Q: The target is the large ribosomal subunit protein mL53 from Schizosaccharomyces: MIFGYINKLSILNVNPFSKASQSAKLLLAVASKETSNSLYGLNLITSLASKDTNSKPSVEVVYKDGKKLTVDPTKMNIGRLTELIDDYSKTLKFKEMMQK

The starting binder is a nanobody, numbered sequentially along its chain: QVQLVESGGGSVQAGGSLRLSCAASGSTFSINAMAWFRQAPGKGREGVAVIDKDGIIWDAVKGRFTISQDNAKNTLYLQMNSLKPEDTAMYYCAATTSRRPPFLLPEPEDYDYWGQGTQVTVSS

This is the structural model for those sequences.
Amino acid sequence: MIFGYINKLSILNVNPFSKASQSAKLLLAVASKETSNSLYGLNLITSLASKDTNSKPSVEVVYKDGKKLTVDPTKMNIGRLTELIDDYSKTLKFKEMMQK
Amino acid sequence: QVQLVESGGGSVQAGGSLRLSCAASGSTFSINAMAWFRQAPGKGREGVAVIDKDGIIWDAVKGRFTISQDNAKNTLYLQMNSLKPEDTAMYYCAATTSRRPPFLLPEPEDYDYWGQGTQVTVSS
């Protein structure tokens, strides 16, 4: 995964005991490892599902240019989720290279 | 074959809220993504938010604006909160029937159908 163009990653309302949250849990594991290893400036936000709110799981990505992607992680596997998040990072990398 | 009609524009003071609506008619079942664009005087059209048929949302305005659809997906909404004078622009509803998803780069060239626009003016 490409984290260098992401300002904030929010992985919200995760049910740790649900298979439907598998892609969100895998994303959290990948992002947490990158944060502990040396990824500077990434703001990682997470929360667990609550009975009182009954809120649906959500993944929100705020990129360095301020744009935001929002997806329901229960609708896709980790491979698709990763691809979707990385697609805009690749666009930002290309735009950065073209600005001279 | 798709017609889009915006409403809900107007004048509001900074810090206020406004909700734009876009009614879609015609061959709406073929719509793959809908978007809001805006154009300030002397500038090009820029993407504000996109929602596709799978519910993936792209947002260019740091969480102050929320795009949504009704259950029939015939009406698109833009909830605009914490408005600033720089949000002053003509706002356009747009739709595409292309099977390629344009949501990663919401460029005007990727959208086939456009409304007439609704003016939003934010005064200090």
């Amino acid at each position: 995964m490409i984290f260098g163009y992401i300002n904030k990653l929010s992985i919200l309302n995760v049910n740790p005991f649900s298979k439907a949250s598998q892609s969100a849990k895998l994303l959290l594991a990948v992002a947490s490892k990158e944060t502990s290893n040396s990824l500077y400036g990434l703001n990682l936000i997470t929360s667990l599902a609550s009975k009182d709110t009954n809120s649906k799981p959500s993944v929100e990505v705020v990129y360095k240019d301020g744009k935001k992607l929002t997806v329901d992680p229960t609708k896709m596997n980790i491979g698709r989720l990763t691809e979707l998040i990385d697609d805009y990072s690749k666009t930002l990398k290309f735009k950065e290279m073209m600005q001279k | 074959q798709v017609q889009l009609v915006e409403s809900g524009g107007g004048s509001v003071q900074a810090g206020g809220s406004l909700r734009l609506s876009c009614a879609a008619s015609g061959s709406t079942f073929s719509i793959n993504a809908m978007a809001w664009f805006r154009q300030a005087p002397g500038k090009g059209r820029e993407g504000v938010a996109v929602i596709d048929k799978d519910g993936i949302i792209w947002d260019a305005v740091k969480g102050r604006f929320t795009i949504s659809q009704d259950n029939a997906k015939n009406t698109l909404y833009l909830q605009m909160n914490s408005l600033k004078p720089e949000d002053t622009a003509m706002y356009y509803c747009a739709a595409t029937t292309s099977r390629r998803p344009p949501f990663l780069l919401p460029e005007p060239e990727d959208y086939d159908y456009w409304g007439q626009g609704t003016q939003v003016t934010v005064s200090s």

How does it sit?

A: The structures and changes in binding described here are all predictions, not measurements. The binder's CDR2 runs along a target strand, with Ile57 and Asp59 forming backbone hydrogen bonds to the target's Thr70 and Lys68. Binder Ile56 rests against target Val71 and Leu84, and binder Trp58 against Tyr63, Lys67, Leu69 and Tyr88. Framework Ala60 meets target Lys67, while Leu105 in CDR3 lies against Tyr88 and Thr91 on a target helix.

Q: The first step is Ile56→Leu + Asp59→Tyr. What happens?

A: Ile56 contacts the target's Val71 and Leu84, and Asp59 its Lys68. Predicted binding is weaker, and the variant has no reliable placement. Altered hydrophobic shape or the lost negative charge beside a lysine could be responsible.

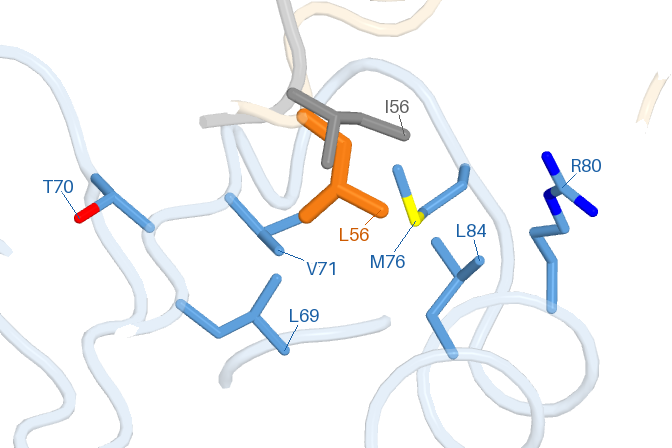
Ile56→Leu near target Val71 and Leu84, with the old side chain gray, the new one orange and target residues blue. In every panel, a dashed line is a polar contact in that particular model; the text follows the consensus of the predictions, so the two can differ.

Q: What about Asp59→Asn + Leu105→Ile?

A: Asp59 lies against target Lys68, and Leu105 against Tyr88 and Thr91. The pair is expected to hurt, and its pose is uncertain. Both mutations preserve size, so charge at 59 or branching at 105 may matter.

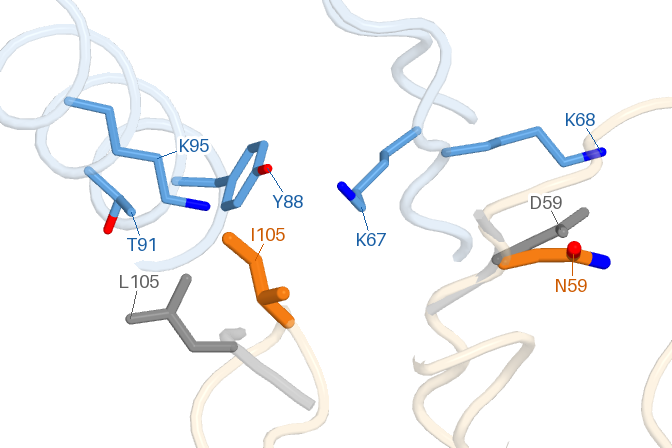
Asp59→Asn + Leu105→Ile overlaid on the parent pose, with target Lys68, Tyr88 and Thr91.

Q: And Gly55→Val + Leu104→Ser?

A: Gly55 grazes target Thr70, while Leu104 brushes Asp87 and Tyr88. This variant is inferior by the score and cannot be placed with confidence. Such light contacts offer little explanation.

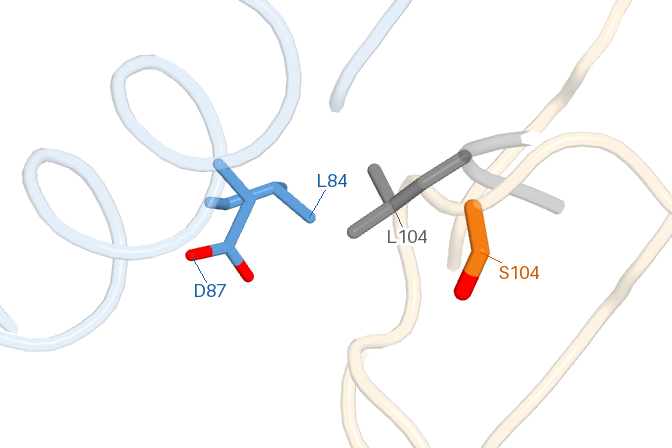
Leu104→Ser with target Leu84 and Asp87.

Q: How does Asp59→Arg + Leu104→Val fare?

A: Asp59 adjoins target Lys68, and Leu104 skims the helix. The combination is predicted to be damaging, with no dependable pose. Arginine might repel Lys68, though its effect cannot be separated from valine's. The starting design remains the parent sequence.

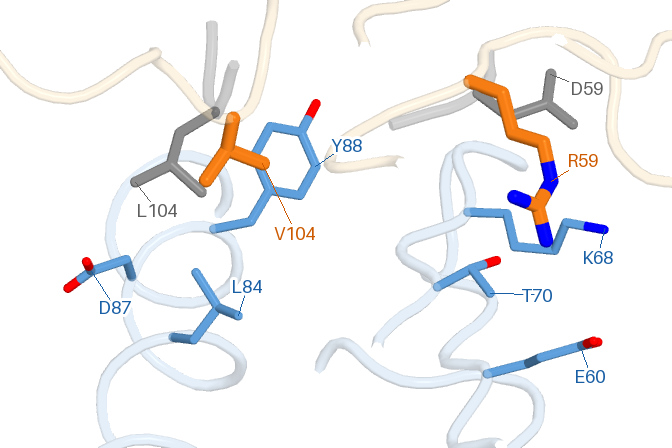
Asp59→Arg + Leu104→Val overlaid on the parent pose, with target Lys68, Asp87 and Tyr88.

Q: What does Pro106→Ala do?

A: Pro106, in CDR3, has no persistent contact with the target. Predicted binding is much stronger, and this becomes the parent sequence. Ala106 makes no steady contact either, but the binder's Phe103 now settles against target Tyr88. Removing proline's backbone constraint may let the loop present that aromatic ring better.

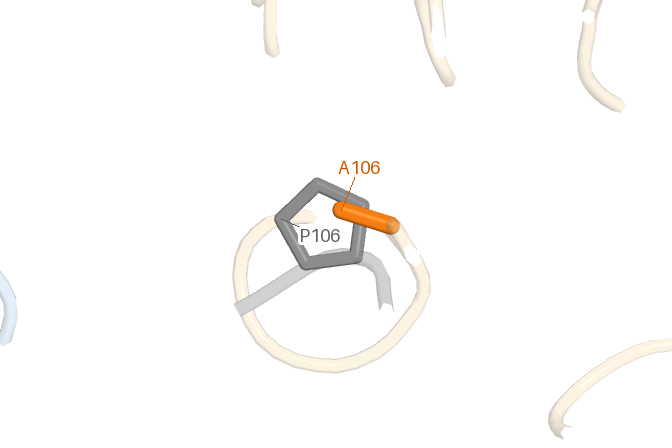
Pro106→Ala, with no target residue close enough to draw.

Q: From there, what about Gly55→Tyr + Phe103→Asn?

A: Gly55 brushes target Thr70, and Phe103 leans on Asp87 and Tyr88. The pair is predicted to be tolerated, with essentially no change, and is not carried forward. Tyr55 still just reaches Thr70, while Asn103 only grazes its two neighbors. The ring at 103 may be dispensable, unless the mutations offset each other.

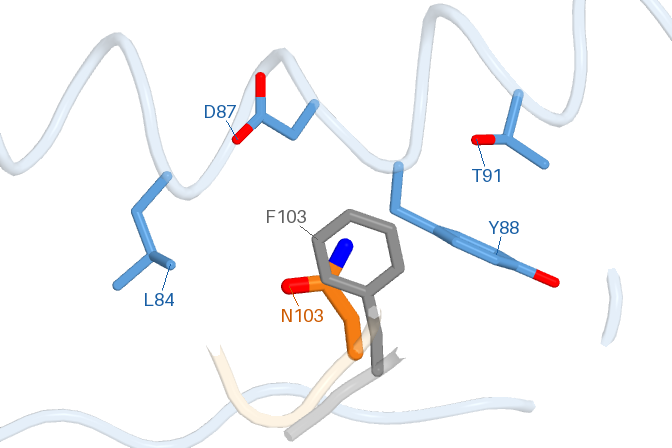
Phe103→Asn with target Asp87, Tyr88 and Thr91.

Q: And Gly55→His alone?

A: Gly55 has only its faint contact with target Thr70. The mutation is expected to hurt badly, and the pose becomes unreliable. Bulk alone is a poor explanation, since the larger tyrosine is accommodated alongside Asn103. The contacts leave the difference unexplained.

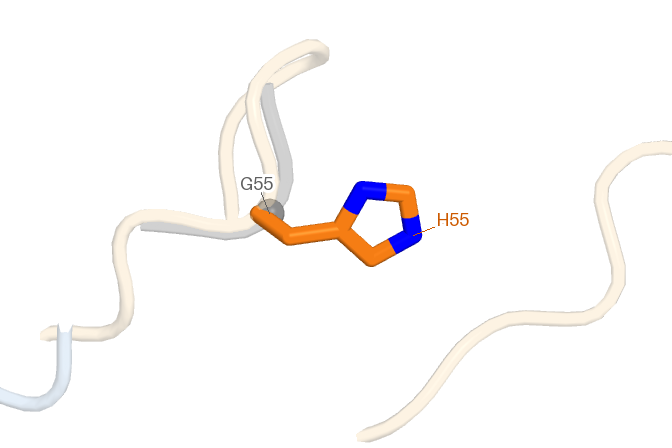
Gly55→His, with no target residue near enough to show.

Q: What comes of Ile56→Gly + Ile57→Phe?

A: Ile56 covers target Val71 and Leu84, and Ile57 bonds through its backbone to Thr70. The variant is far inferior by the score, with no trustworthy placement. Glycine removes a hydrophobic side chain and favors a looser strand, a plausible cause, though phenylalanine may contribute.

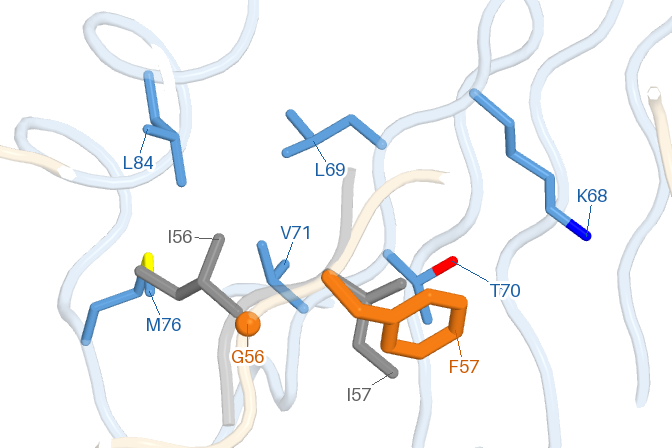
Ile56→Gly + Ile57→Phe overlaid on the parent pose, with target Thr70, Val71 and Leu84.

Q: And Gly55→Ile + Ile56→Met?

A: Gly55 skims target Thr70, next to where Ile56 meets Val71 and Leu84. Predicted binding is much weaker, and no clear pose emerges. Methionine is hydrophobic but more flexible than isoleucine, so it may fit less well; the mutation at 55 could equally be responsible.

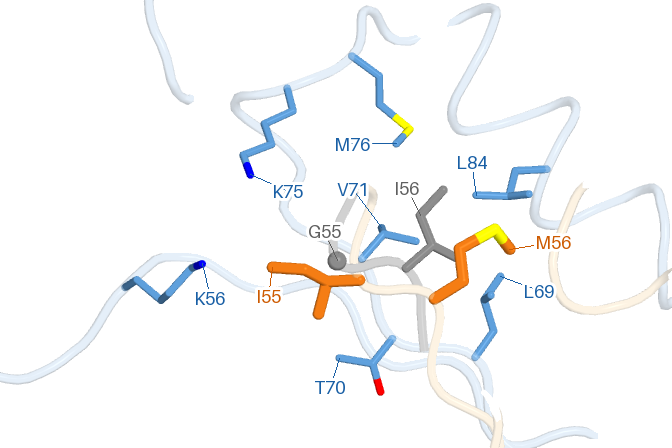
Gly55→Ile + Ile56→Met overlaid on the parent pose, with target Thr70, Val71 and Leu84.

Q: What about Gly55→Glu + Asp59→Leu?

A: These positions face target Thr70 and Lys68, respectively. The pair is predicted to be very damaging, leaving the placement in doubt. Leucine cannot complement the lysine's charge, which may account for part of the loss.

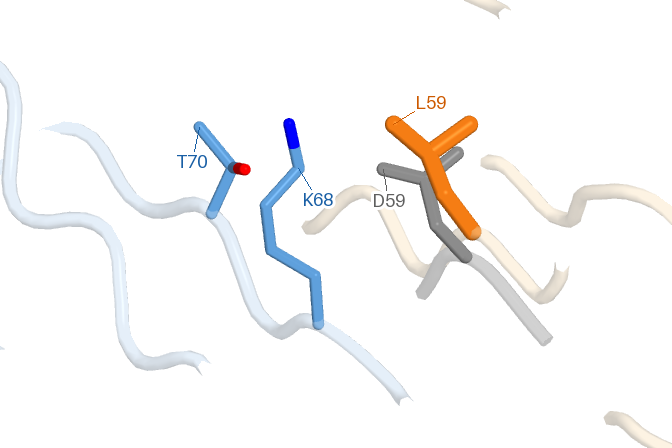
Asp59→Leu overlaid on the parent pose, with target Lys68 and Thr70.

Q: How does Tyr111→Leu do?

A: Tyr111, in CDR3, has no lasting contact with the target. The variant is superior by the score and becomes the parent sequence, retaining Ala106. Leu111 also stays off the target, so any benefit is presumably indirect, perhaps through loop shape.

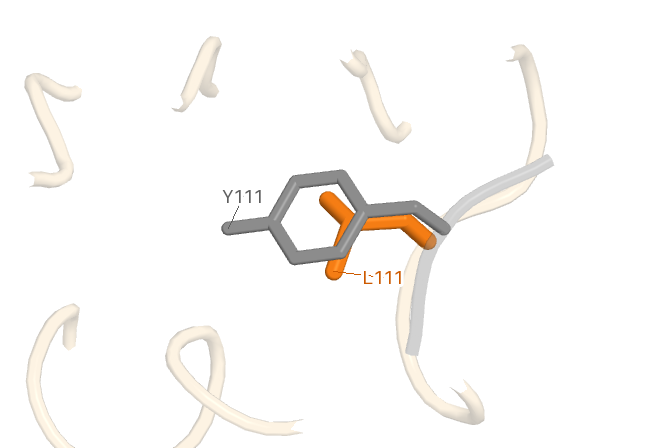
Tyr111→Leu, with no target residue within drawing range.

Q: What happens with Asp54→Thr + Ile57→Leu?

A: The binder's Asp54 has a hydrogen bond involving backbone with target Lys75, and Ile57 pairs with Thr70. This step is expected to hurt greatly and yields no convincing pose. Leucine favors strands less than isoleucine does, and threonine removes a negative charge near a lysine; either might matter.

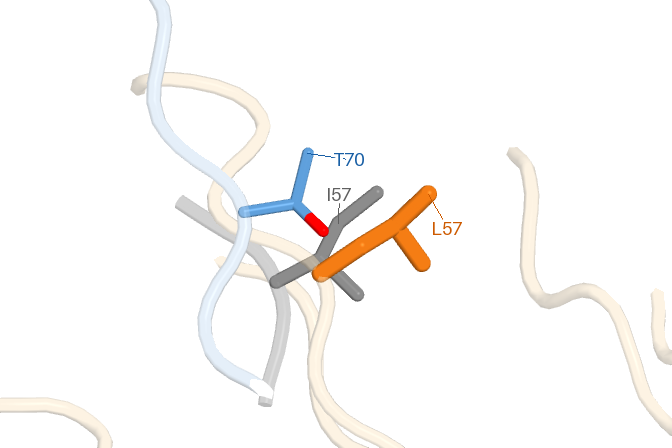
Ile57→Leu overlaid on the parent pose, with target Thr70.

Q: And Asp59→Tyr by itself?

A: In this parent sequence, Asp59 forms a salt bridge with target Lys68 as well as its backbone bond and side-chain contact. Predicted binding is far weaker, and the variant cannot be positioned reliably. Tyrosine could in principle keep the backbone bond, so the side chain seems to count. Losing the negative charge would also fit the asparagine, arginine and leucine variants, although each has a second mutation.

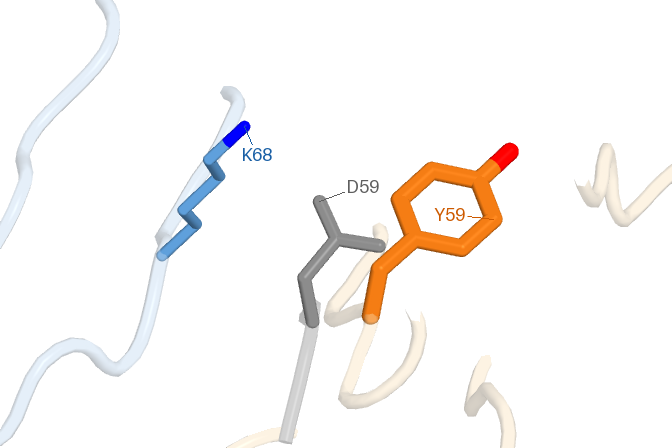
Asp59→Tyr with target Lys68.

Q: What about Ile56→Leu by itself?

A: Ile56 nestles against target Val71 and Leu84. The mutation is predicted to be severely damaging, and confidence in the pose is lost. Leucine matches isoleucine in size and is similarly hydrophobic, so this site probably depends on shape, or on the strand preference that branching near the backbone gives. The glycine and methionine variants fit that reading.

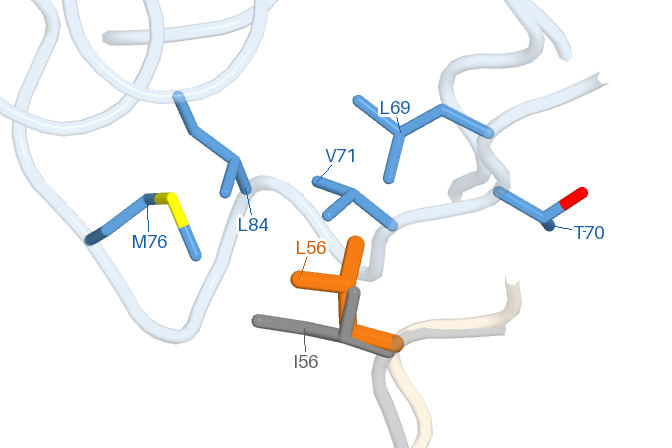
Ile56→Leu overlaid on the parent pose, with target Leu69, Val71 and Leu84.

Q: And Glu109→Ser + Asp110→Lys?

A: Neither of these acidic CDR3 residues touches the target consistently. The pair is predicted to be advantageous and joins Ala106 and Leu111 in the parent sequence. Ser109 and Lys110 make no steady target contacts either. The loop becomes less negative, but the contacts neither explain the gain nor show which mutation provides it.

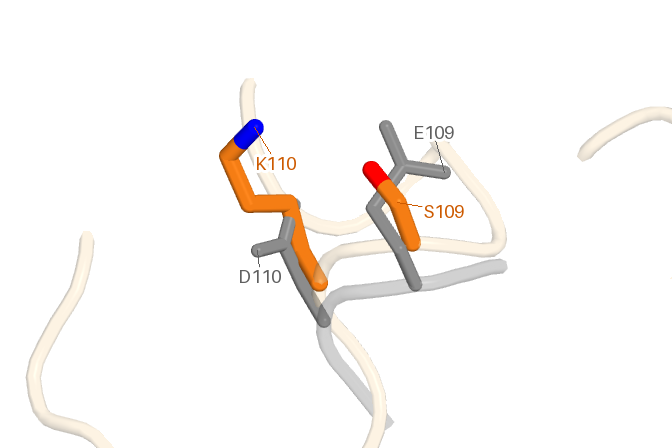
Glu109→Ser + Asp110→Lys, with no target residue close enough to appear.

Q: What does Trp58→Ile + Pro101→His do?

A: Trp58 spans target Tyr63, Lys67, Lys68, Leu69 and Tyr88, while Pro101 brushes Asp87. By the score the variant is greatly inferior, and it has no well-defined pose. Isoleucine probably cannot bridge strand and helix as the broad indole ring does, though His101 may share the responsibility.

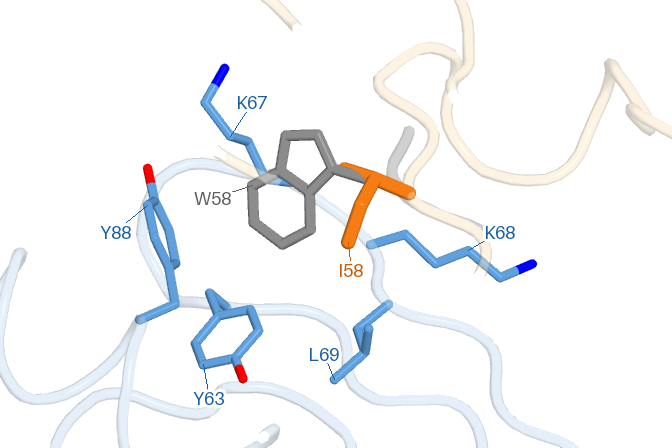
Trp58→Ile with target Tyr63, Lys67, Lys68, Leu69 and Tyr88.

Q: And Phe103→Lys?

A: Phe103 rests against target Asp87 and Tyr88. Predicted binding is much weaker. Lys103 holds no steady contact, even with the oppositely charged Asp87, and binder Trp58 loses touch with target Lys68. Since neutral asparagine is tolerated alongside Tyr55, a long, positively charged side chain may be more disruptive here than loss of the ring.

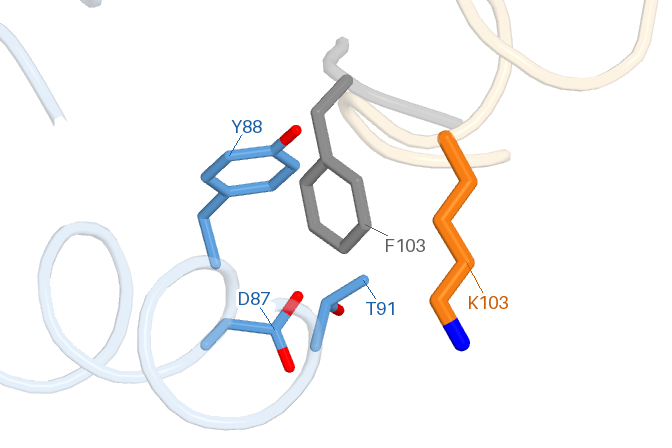
Phe103→Lys with target Asp87, Tyr88 and Thr91.

Q: Which design is best overall?

A: The one carrying Pro106→Ala + Glu109→Ser + Asp110→Lys + Tyr111→Leu. It is far superior to the start by the score, and its interface is predicted with confidence. Its sequence is: QVQLVESGGGSVQAGGSLRLSCAASGSTFSINAMAWFRQAPGKGREGVAVIDKDGIIWDAVKGRFTISQDNAKNTLYLQMNSLKPEDTAMYYCAATTSRRPPFLLAEPSKLDYWGQGTQVTVSS

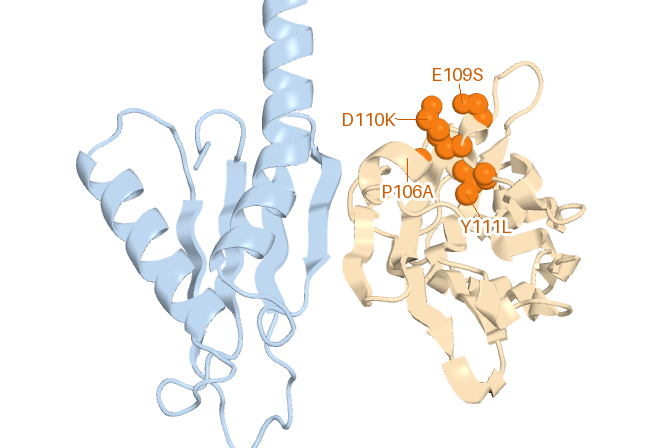
The whole final complex, with the target pale blue, the binder pale orange and side chains that differ from the start as orange spheres.

Q: So what does this target want from a binder?

A: The predictions favor a CDR2 strand whose positions 57 and 59 pair through the backbone with the target's Thr70 and Lys68. They favor isoleucine at 56 against Val71 and Leu84, and negatively charged aspartate at 59 beside Lys68. A broad aromatic at 58 appears to suit the surface from Tyr63 and Leu69 across to Tyr88, and isoleucine is the safer choice at 57, though neither position is varied alone. Phenylalanine at 103 supplies contact with the target's Asp87 and Tyr88, but may not be essential.

The clearest mutations to avoid are leucine at 56, tyrosine at 59, histidine at 55 and lysine at 103. The predicted gains come from keeping the CDR2 contacts intact while changing CDR3 residues that do not steadily touch the target, most strongly by replacing proline with alanine at 106.